A tryptophan sits midway along a strand of our target, an ATP-binding protein from Streptomyces, with glutamates scattered along that strand and the neighbouring helix. This is the site for our 82-residue minibinder. Every structure and binding outcome here is a computed prediction, and none comes from an experiment.

Here is the target: MNAEITLAGTDFVQRFSATRRGARLARRLAVQQLDAWGVAYGSRLSDDVAVVVAELAANAVLHGHVTGRDFELRVTPEADGFRVEVSDARGERRPELCAGGPGAESEHGLRLVEALAAEWGVAERIVGKTVWARVTPGTP

And here is the starting binder: SLKVVIAEAAKILREILKEAREAGEKLTLTEVGNLIIRRLRERLGDQPGLEYFLSVKKDGTYTFTVRDENGNVETTKVKDNQ

Computed backbone of the complex, before any changes:
């Protein structure tokens, strides 16, 4: 298992409906993209990324019911793993900074992200929010 | 300026972590981030055009970054020493 990933130089970026179906599709396509980048289906790294994508997408679905927005998944290869980012869809409406309030039930689901990620964070942006995680091969 | 904002944010983050430790409570990352932003507004007034980033590593190191409209950034790191 190689801790260093060699890449074609582009991120995987795709927008999904903030629905259960959209979340399932996001996870599936992320796993497919990792395989295309040489991270085999069923490997620990692939499984960890799949869980992180699922949890971040589920969080976006919960908050999407409040805002009515799609979410964007971005998976960025790094020297030692992947950065997974889920954010509000860009450009179509200017949402309020914090509709529905943070610390809701969705934050409990993010405890798996905390357990699996080497680092994870939140970004309060002008046009929305991003929740992200850095997943590496050695992460417990 | 961003330097004033980041210096105040670092103080606020240390206060939040100390308060949580003394109360025996664990705040979520989102709760910490919202408290920092709220207290920044209370102490420094509205800061339009800023984006805020907060992350935490497994070792308990928090990183807070602020970015302005021109792409300038300031960052501080604060370790939760529990």
């Amino acid at each position: 298992m190689n801790a260093e990933i060699t890449l074609a130089g582009t991120d995987f970026v795709q927008r999904f409906s903030a629905t259960r179906r959209g979340a399932r599709l996001a996870r599936r396509l992320a796993v497919q993209q990792l395989d295309a980048w040489g991270v085999a289906y069923g490997s620990r790294l692939s499984d960890d990324v799949a869980v992180v994508v699922a949890e971040l997408a589920a969080n976006a679905v919960l908050h999407g019911h409040v805002t009515g927005r799609d979410f964007e998944l971005r998976v960025t290869p790094e020297a030692d793993g992947f950065r997974v980012e889920v954010s509000d869809a860009r450009g179509e409406r200017r949402p309020e900074l914090c509709a529905g309030g943070p610390g809701a039930e969705s934050e409990h689901g993010l405890r798996l992200v905390e357990a699996l990620a080497a680092e994870w964070g939140v970004a309060e942006r002008i046009v929305g929010k991003t929740v992200w995680a850095r997943v590496t091969p050695g992460t417990p | 300026s961003l330097k004033v904002v980041i210096a105040e944010a670092a103080k606020i983050l240390r206060e939040i972590l100390k308060e949580a430790r003394e109360a025996g409570e664990k705040l979520t990352l989102t709760e910490v981030g919202n408290l920092i932003i709220r207290r920044l507004r209370e102490r420094l007034g509205d800061q339009p055009g800023l984006e805020y980033f907060l992350s935490v590593k497994k070792d308990g190191t928090y990183t807070f970054t602020v970015r302005d409209e021109n792409g300038n950034v300031e960052t501080t790191k604060v370790k939760d020493n529990q």

The binder's first strand pairs with the target's, its Tyr52, Leu54 and Val56 making backbone hydrogen bonds to target Glu124, Val122 and Trp120. Its second helix lies alongside. Each mutant is made from, and compared with, the best design so far, which we call the parent sequence.

Under Ile37Lys, predicted affinity for the target goes up sharply. The isoleucine, on the binder's second helix, rests against target Glu124 but offers nothing to its charge. Lysine keeps that contact and adds a salt bridge, the likely source of the gain. Elsewhere, binder Lys58 meets target Ala117, and binder Thr30 loses its hydrogen bond to target Glu107. We carry Lys37 forward.

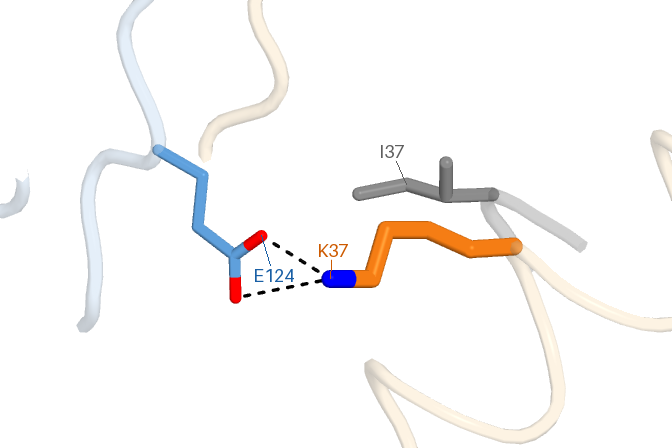
Ile37Lys beside target Glu124, with the old side chain gray, the new one orange and the target's residues blue. These views use one predicted model apiece and draw its polar contacts as dashes; the text follows the consensus of the predictions, so the two can differ.

Owing to Glu51Leu/Arg67Tyr, the modelled complex weakens greatly. In the parent sequence, Glu51 on the first strand lies against target Arg125 and Ile126 and hydrogen-bonds to the latter's backbone, while Arg67 on the second strand sits near the like charge of Arg125. The mutant cannot be placed reliably on the target. Losing the hydrogen bond may outweigh any relief from repulsion, but this pair cannot separate the effects.

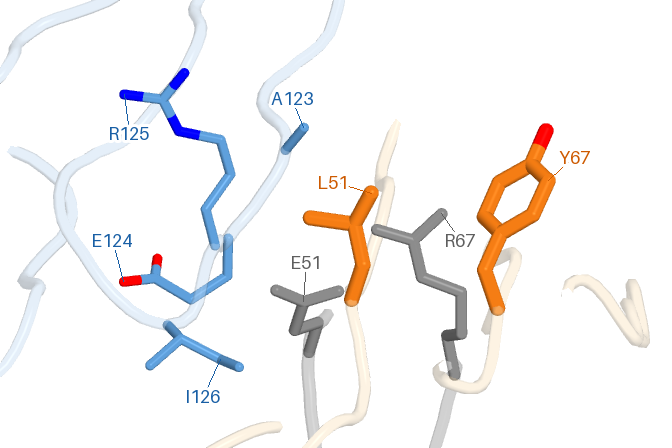
Glu51Leu/Arg67Tyr with target Ala123, Glu124, Arg125 and Ile126.

Carrying Thr30Ile, the binder is predicted to bind better than the parent sequence. This helix position trades a contact with target Glu105 for one with Val122, and a nonpolar side chain plausibly suits that greasy neighbour. The gain comes even though binder Glu31 now sits near the like charge of target Glu107. Ile30 joins the parent sequence.

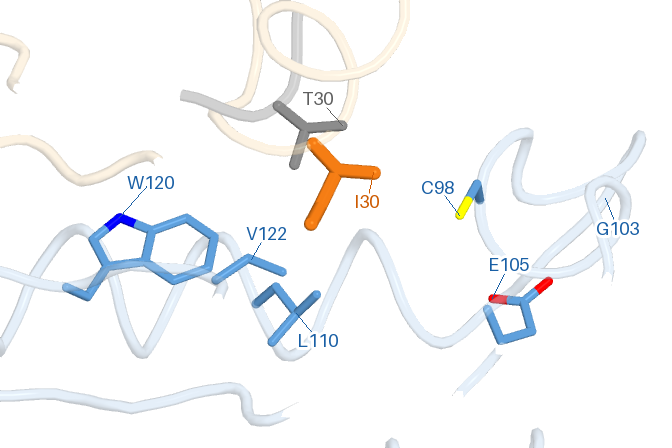
Thr30Ile among target residues including Glu105, Leu110, Trp120 and Val122.

As a result of Phe53Lys/Leu54Asn, computed affinity holds about level. On the binder's first strand, lysine touches target Ala123 as phenylalanine does, and asparagine keeps the backbone hydrogen bond to target Val122. Strand pairing uses main-chain atoms, which may explain why such different side chains are tolerated. Neither substitution is kept.

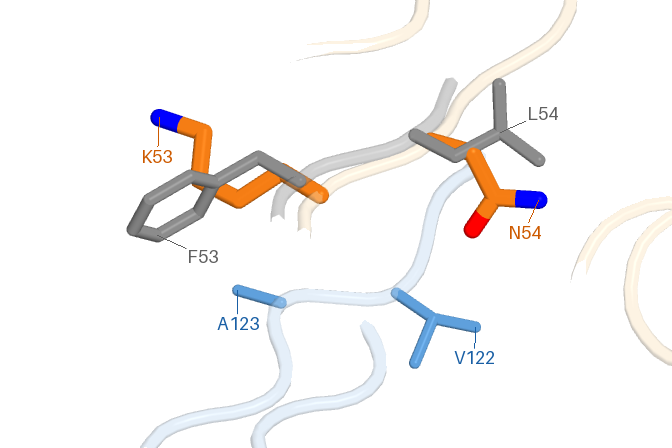
Phe53Lys/Leu54Asn opposite target Val122 and Ala123.

Under Thr28Lys, predicted affinity goes down. You might expect a lysine in this binder loop to pair with target Glu107, but it only leans against it, as threonine does. Binder Lys26 gains a salt bridge to target Glu114, and binder Glu31 escapes Glu107, while binder Lys58 loses touch with target Ala117. These mixed changes don't clearly explain the drop.

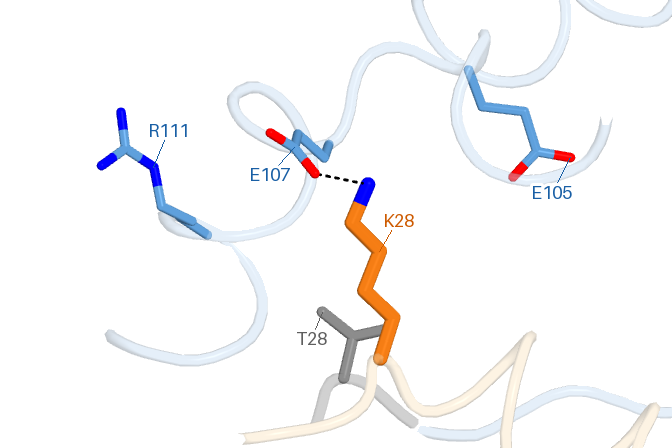
Thr28Lys with target Glu105, Glu107 and Arg111.

Owing to Thr28His/Lys57Tyr, the complex is expected to weaken. Histidine shifts the loop's contact from target Glu107 to Ser106, and binder Glu31 again leaves the vicinity of Glu107. On the first strand, tyrosine still lies against target Glu119, but without lysine's positive charge. Either substitution could be responsible.

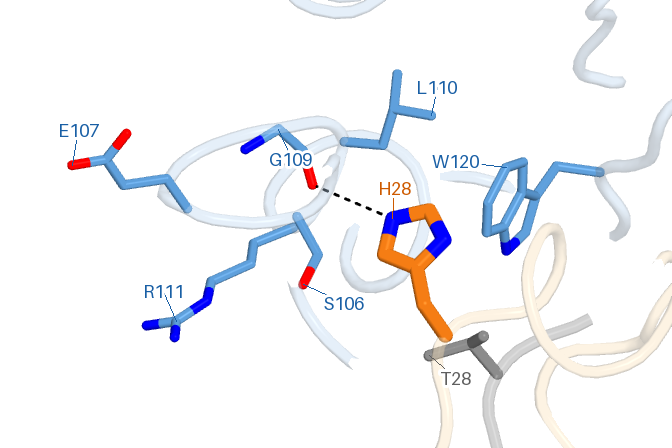
Thr28His among target residues including Ser106, Glu107 and Leu110.

Carrying Glu31His, the binder is modelled to bind much like the parent sequence. The helix loses a negative charge near target Glu107, and the histidine finds no lasting partner. That apparent repulsion probably costs little, so Glu31 stays.

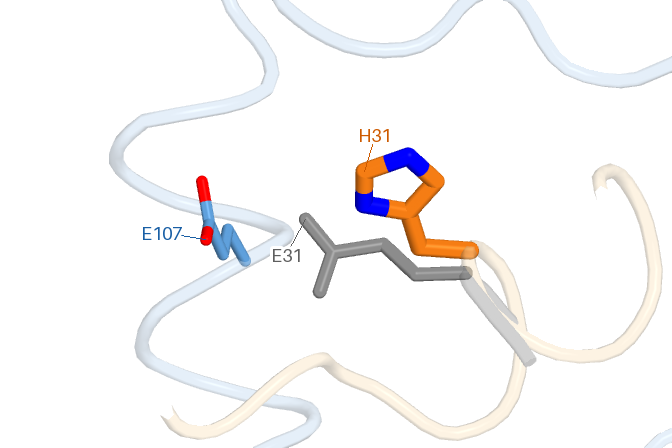
Glu31His and target Glu107.

As a result of Leu50Val/Lys57Trp, predicted affinity decreases steeply. Binder loop position 50 only grazes target Ile126 with either side chain. Tryptophan at 57 keeps the contact with target Glu119 and even adds a hydrogen bond, so the contacts alone don't account for the loss. Added bulk or lost charge may matter, though we cannot rule out the valine.

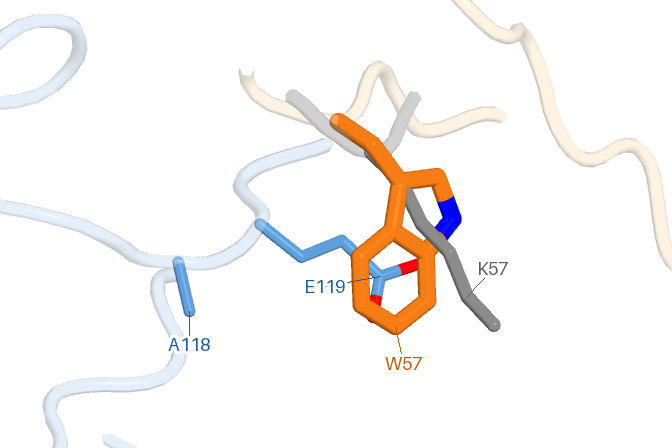
Lys57Trp beside target Ala118 and Glu119.

Under Glu51Ile, computed affinity goes down a long way, and no dependable bound arrangement emerges. Here position 51 changes alone. Isoleucine's side chain cannot hydrogen-bond to the backbone of target Ile126, nor complement the positive charge of Arg125, which suggests that the glutamate anchors this end of the binder's strand.

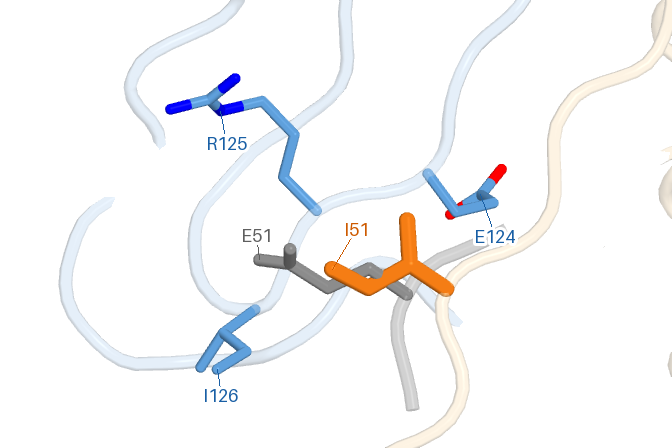
Glu51Ile with target Glu124, Arg125 and Ile126.

Owing to Leu29Gln, the predicted complex weakens severely. The leucine reaches from the binder's second helix to cover target Trp120 and Gly121; with glutamine, the binder's placement becomes uncertain. The side chains are similar in size, so the likely trouble is a polar amide where the tryptophan favors hydrocarbon.

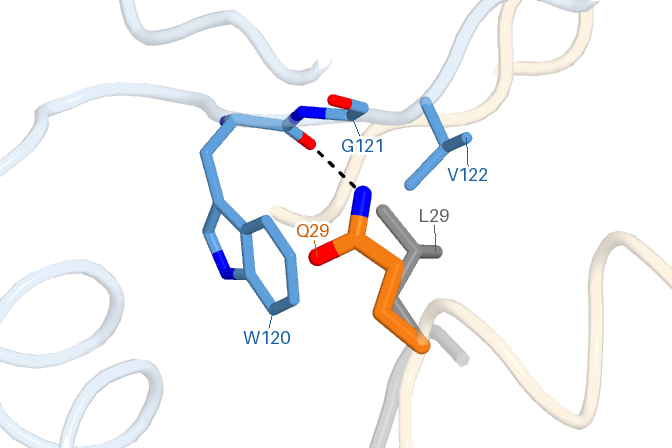
Leu29Gln with target Trp120, Gly121 and Val122.

Carrying Thr28Ser/Ser55Val, the binder is expected to bind worse than the parent sequence. Serine in the loop stays against target Glu107 and adds a hydrogen bond to it, and binder Tyr52 gains contact with target Glu124. On the strand, valine still touches target Glu119 and Trp132 but gives up serine's hydrogen bond to Glu119. That loss may dominate, although neither substitution is tested alone.

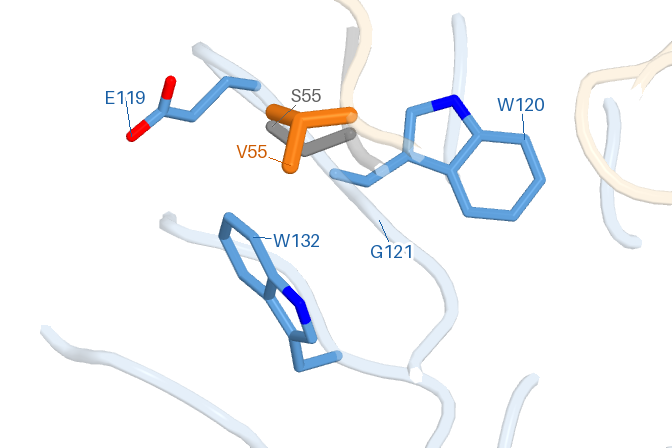
Ser55Val with target Glu119, Trp120, Gly121 and Trp132.

As a result of Phe53Glu/Glu69Leu, predicted affinity increases. Glutamate at strand position 53 preserves the contact with target Ala123 and adds a hydrogen bond to Trp132, whose ring nitrogen is a natural donor for a carboxylate. Binder loop position 69 goes from having no regular partner to brushing target Ile126. The hydrogen bond looks the likelier contributor, but the substitutions arrive together, and we carry both forward.

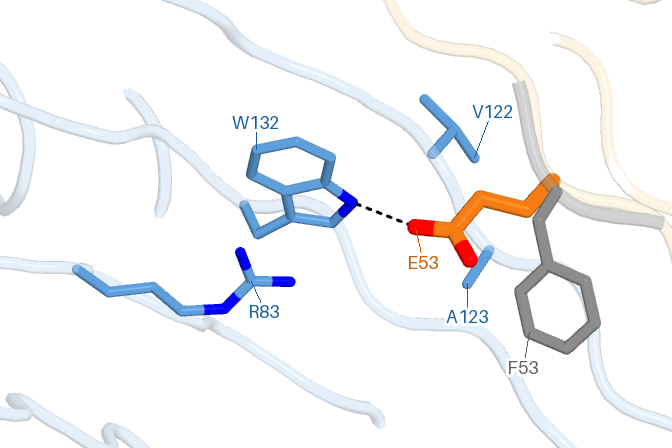
Phe53Glu with target Arg83, Val122, Ala123 and Trp132.

Under Tyr52Met/Lys58Phe, modelled affinity goes down. Methionine retains the strand's backbone bond to target Glu124. In the binder's following loop, phenylalanine keeps both the backbone pairing and the contact with target Ala118, but loses lysine's contact with Ala117 and its hydrogen bond to the backbone of Ala115. That points toward position 58 without clearing position 52.

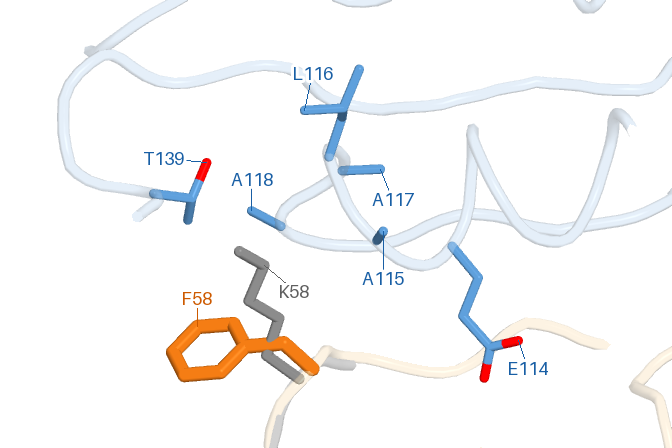
Lys58Phe among target residues including Ala115, Ala117 and Ala118.

Owing to Glu53Tyr, the computed complex weakens. Tyrosine still meets target Ala123, but despite its hydroxyl it makes no hydrogen bond to Trp132. Since binder Leu69 remains in place, we now have evidence that Glu53 matters in its own right.

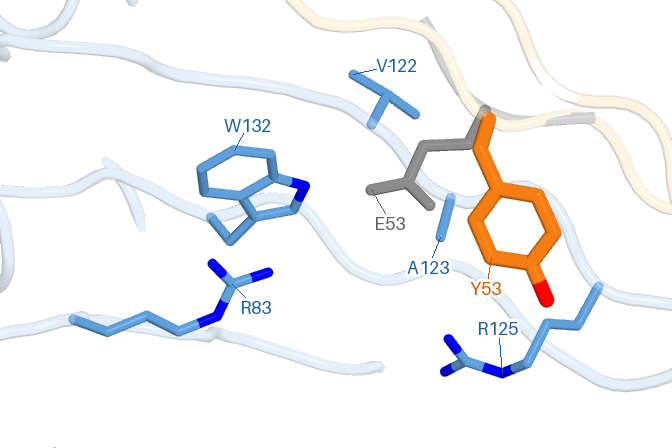
Glu53Tyr among target residues including Arg83, Ala123 and Trp132.

Carrying Glu51Leu/Lys57Asp, the binder is predicted to bind far worse than the parent sequence. It also moves on the target. Position 51 abandons target Arg125 and Ile126 for Thr6, position 57 leaves target Glu119 and just skims Asn2, and binder Lys58 parts from target Ala117. Removing a polar anchor while setting an acid beside Glu119 plausibly unsettles both ends of the strand.

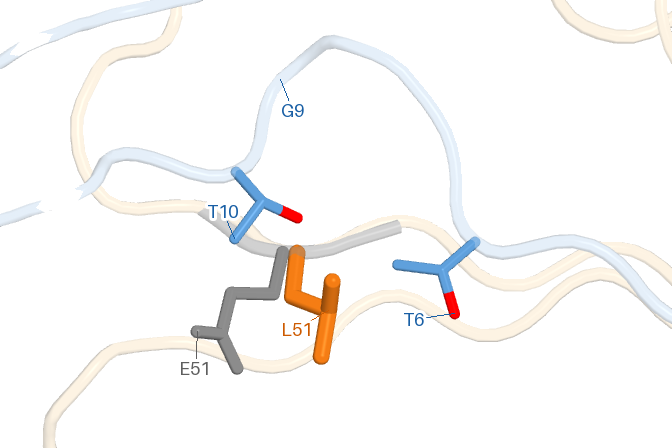
Glu51Leu near target Thr6, Gly9 and Thr10, with the old binder laid onto the new pose.

As a result of Leu29Arg/Leu69Arg, expected affinity decreases. Arginine on the helix still reaches target Trp120 but exchanges Gly121 for Val122, while arginine in the loop loses the faint contact with target Ile126. At 29, the long side chain may partly stand in for leucine while bringing a charge to a nonpolar patch. We cannot apportion the loss between the two.

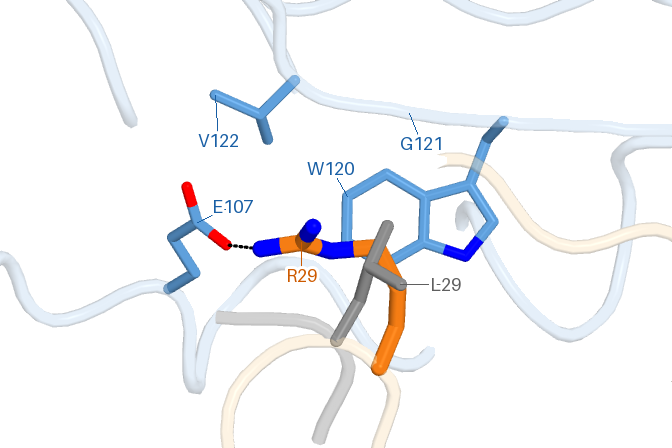
Leu29Arg with target Glu107, Trp120, Gly121 and Val122.

Under Glu53Met, predicted affinity goes down. Methionine is flexible, has roughly glutamate's reach, and maintains the strand's contact with target Ala123. The hydrogen bond to target Trp132 disappears, however, suggesting that filling the space is not enough.

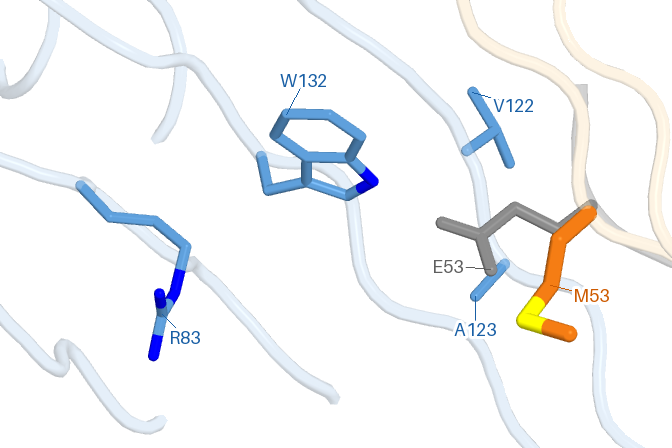
Glu53Met with target Arg83, Val122, Ala123 and Trp132.

Owing to Glu53Leu, the modelled complex weakens. Leucine likewise touches target Ala123 and offers Trp132 no acceptor. Tyrosine, methionine and leucine differ in shape yet lose the same hydrogen bond, making it the simplest explanation. Glu53 stays.

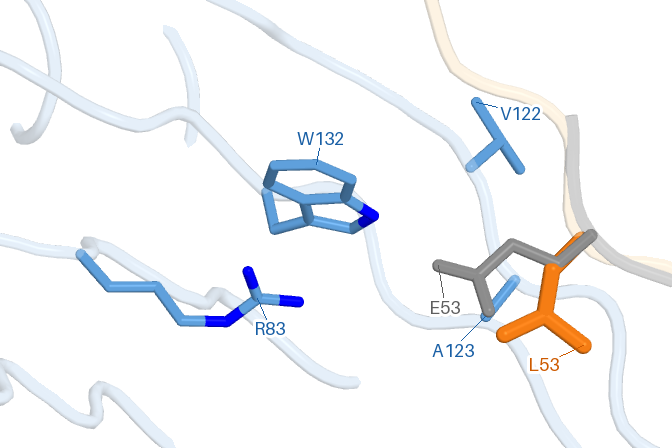
Glu53Leu beside target Arg83, Val122, Ala123 and Trp132.

The best design overall therefore carries Thr30Ile/Ile37Lys/Phe53Glu/Glu69Leu. It is predicted to bind far better than the starting binder, and its interface is modelled with confidence.

Here is its sequence: SLKVVIAEAAKILREILKEAREAGEKLTLIEVGNLIKRRLRERLGDQPGLEYELSVKKDGTYTFTVRDLNGNVETTKVKDNQ

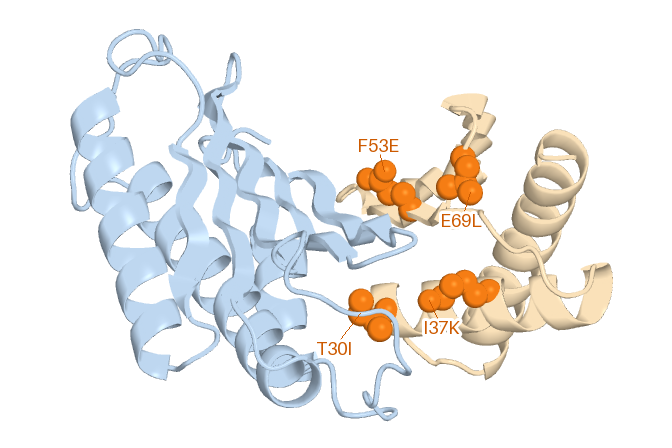
The whole final complex, with the target pale blue, the binder pale orange and the side chains that differ from the start as orange spheres.

So what does this target want? The predictions favor a binder strand that pairs with the target's backbone through positions 52, 54 and 56, supported by well-placed polar side chains. Those are glutamate at 51 for target Arg125 and Ile126, and glutamate at 53 for target Trp132. With less certainty, because their substitutions come in pairs, they also favor serine at 55 and lysine at 57 beside target Glu119, and lysine at 58 reaching target Ala115.

On the binder's helix, the predictions favor leucine at 29 over target Trp120, a nonpolar isoleucine at 30, which in the final complex rests against target Leu110, and lysine at 37 to bridge to target Glu124. They argue against nonpolar replacements for Glu51 or Glu53, polar or charged ones for Leu29, and, more tentatively, aromatic or acidic ones for Lys57. Binder Thr28 also seems best left alone, since every mutant that changes it is predicted to bind worse.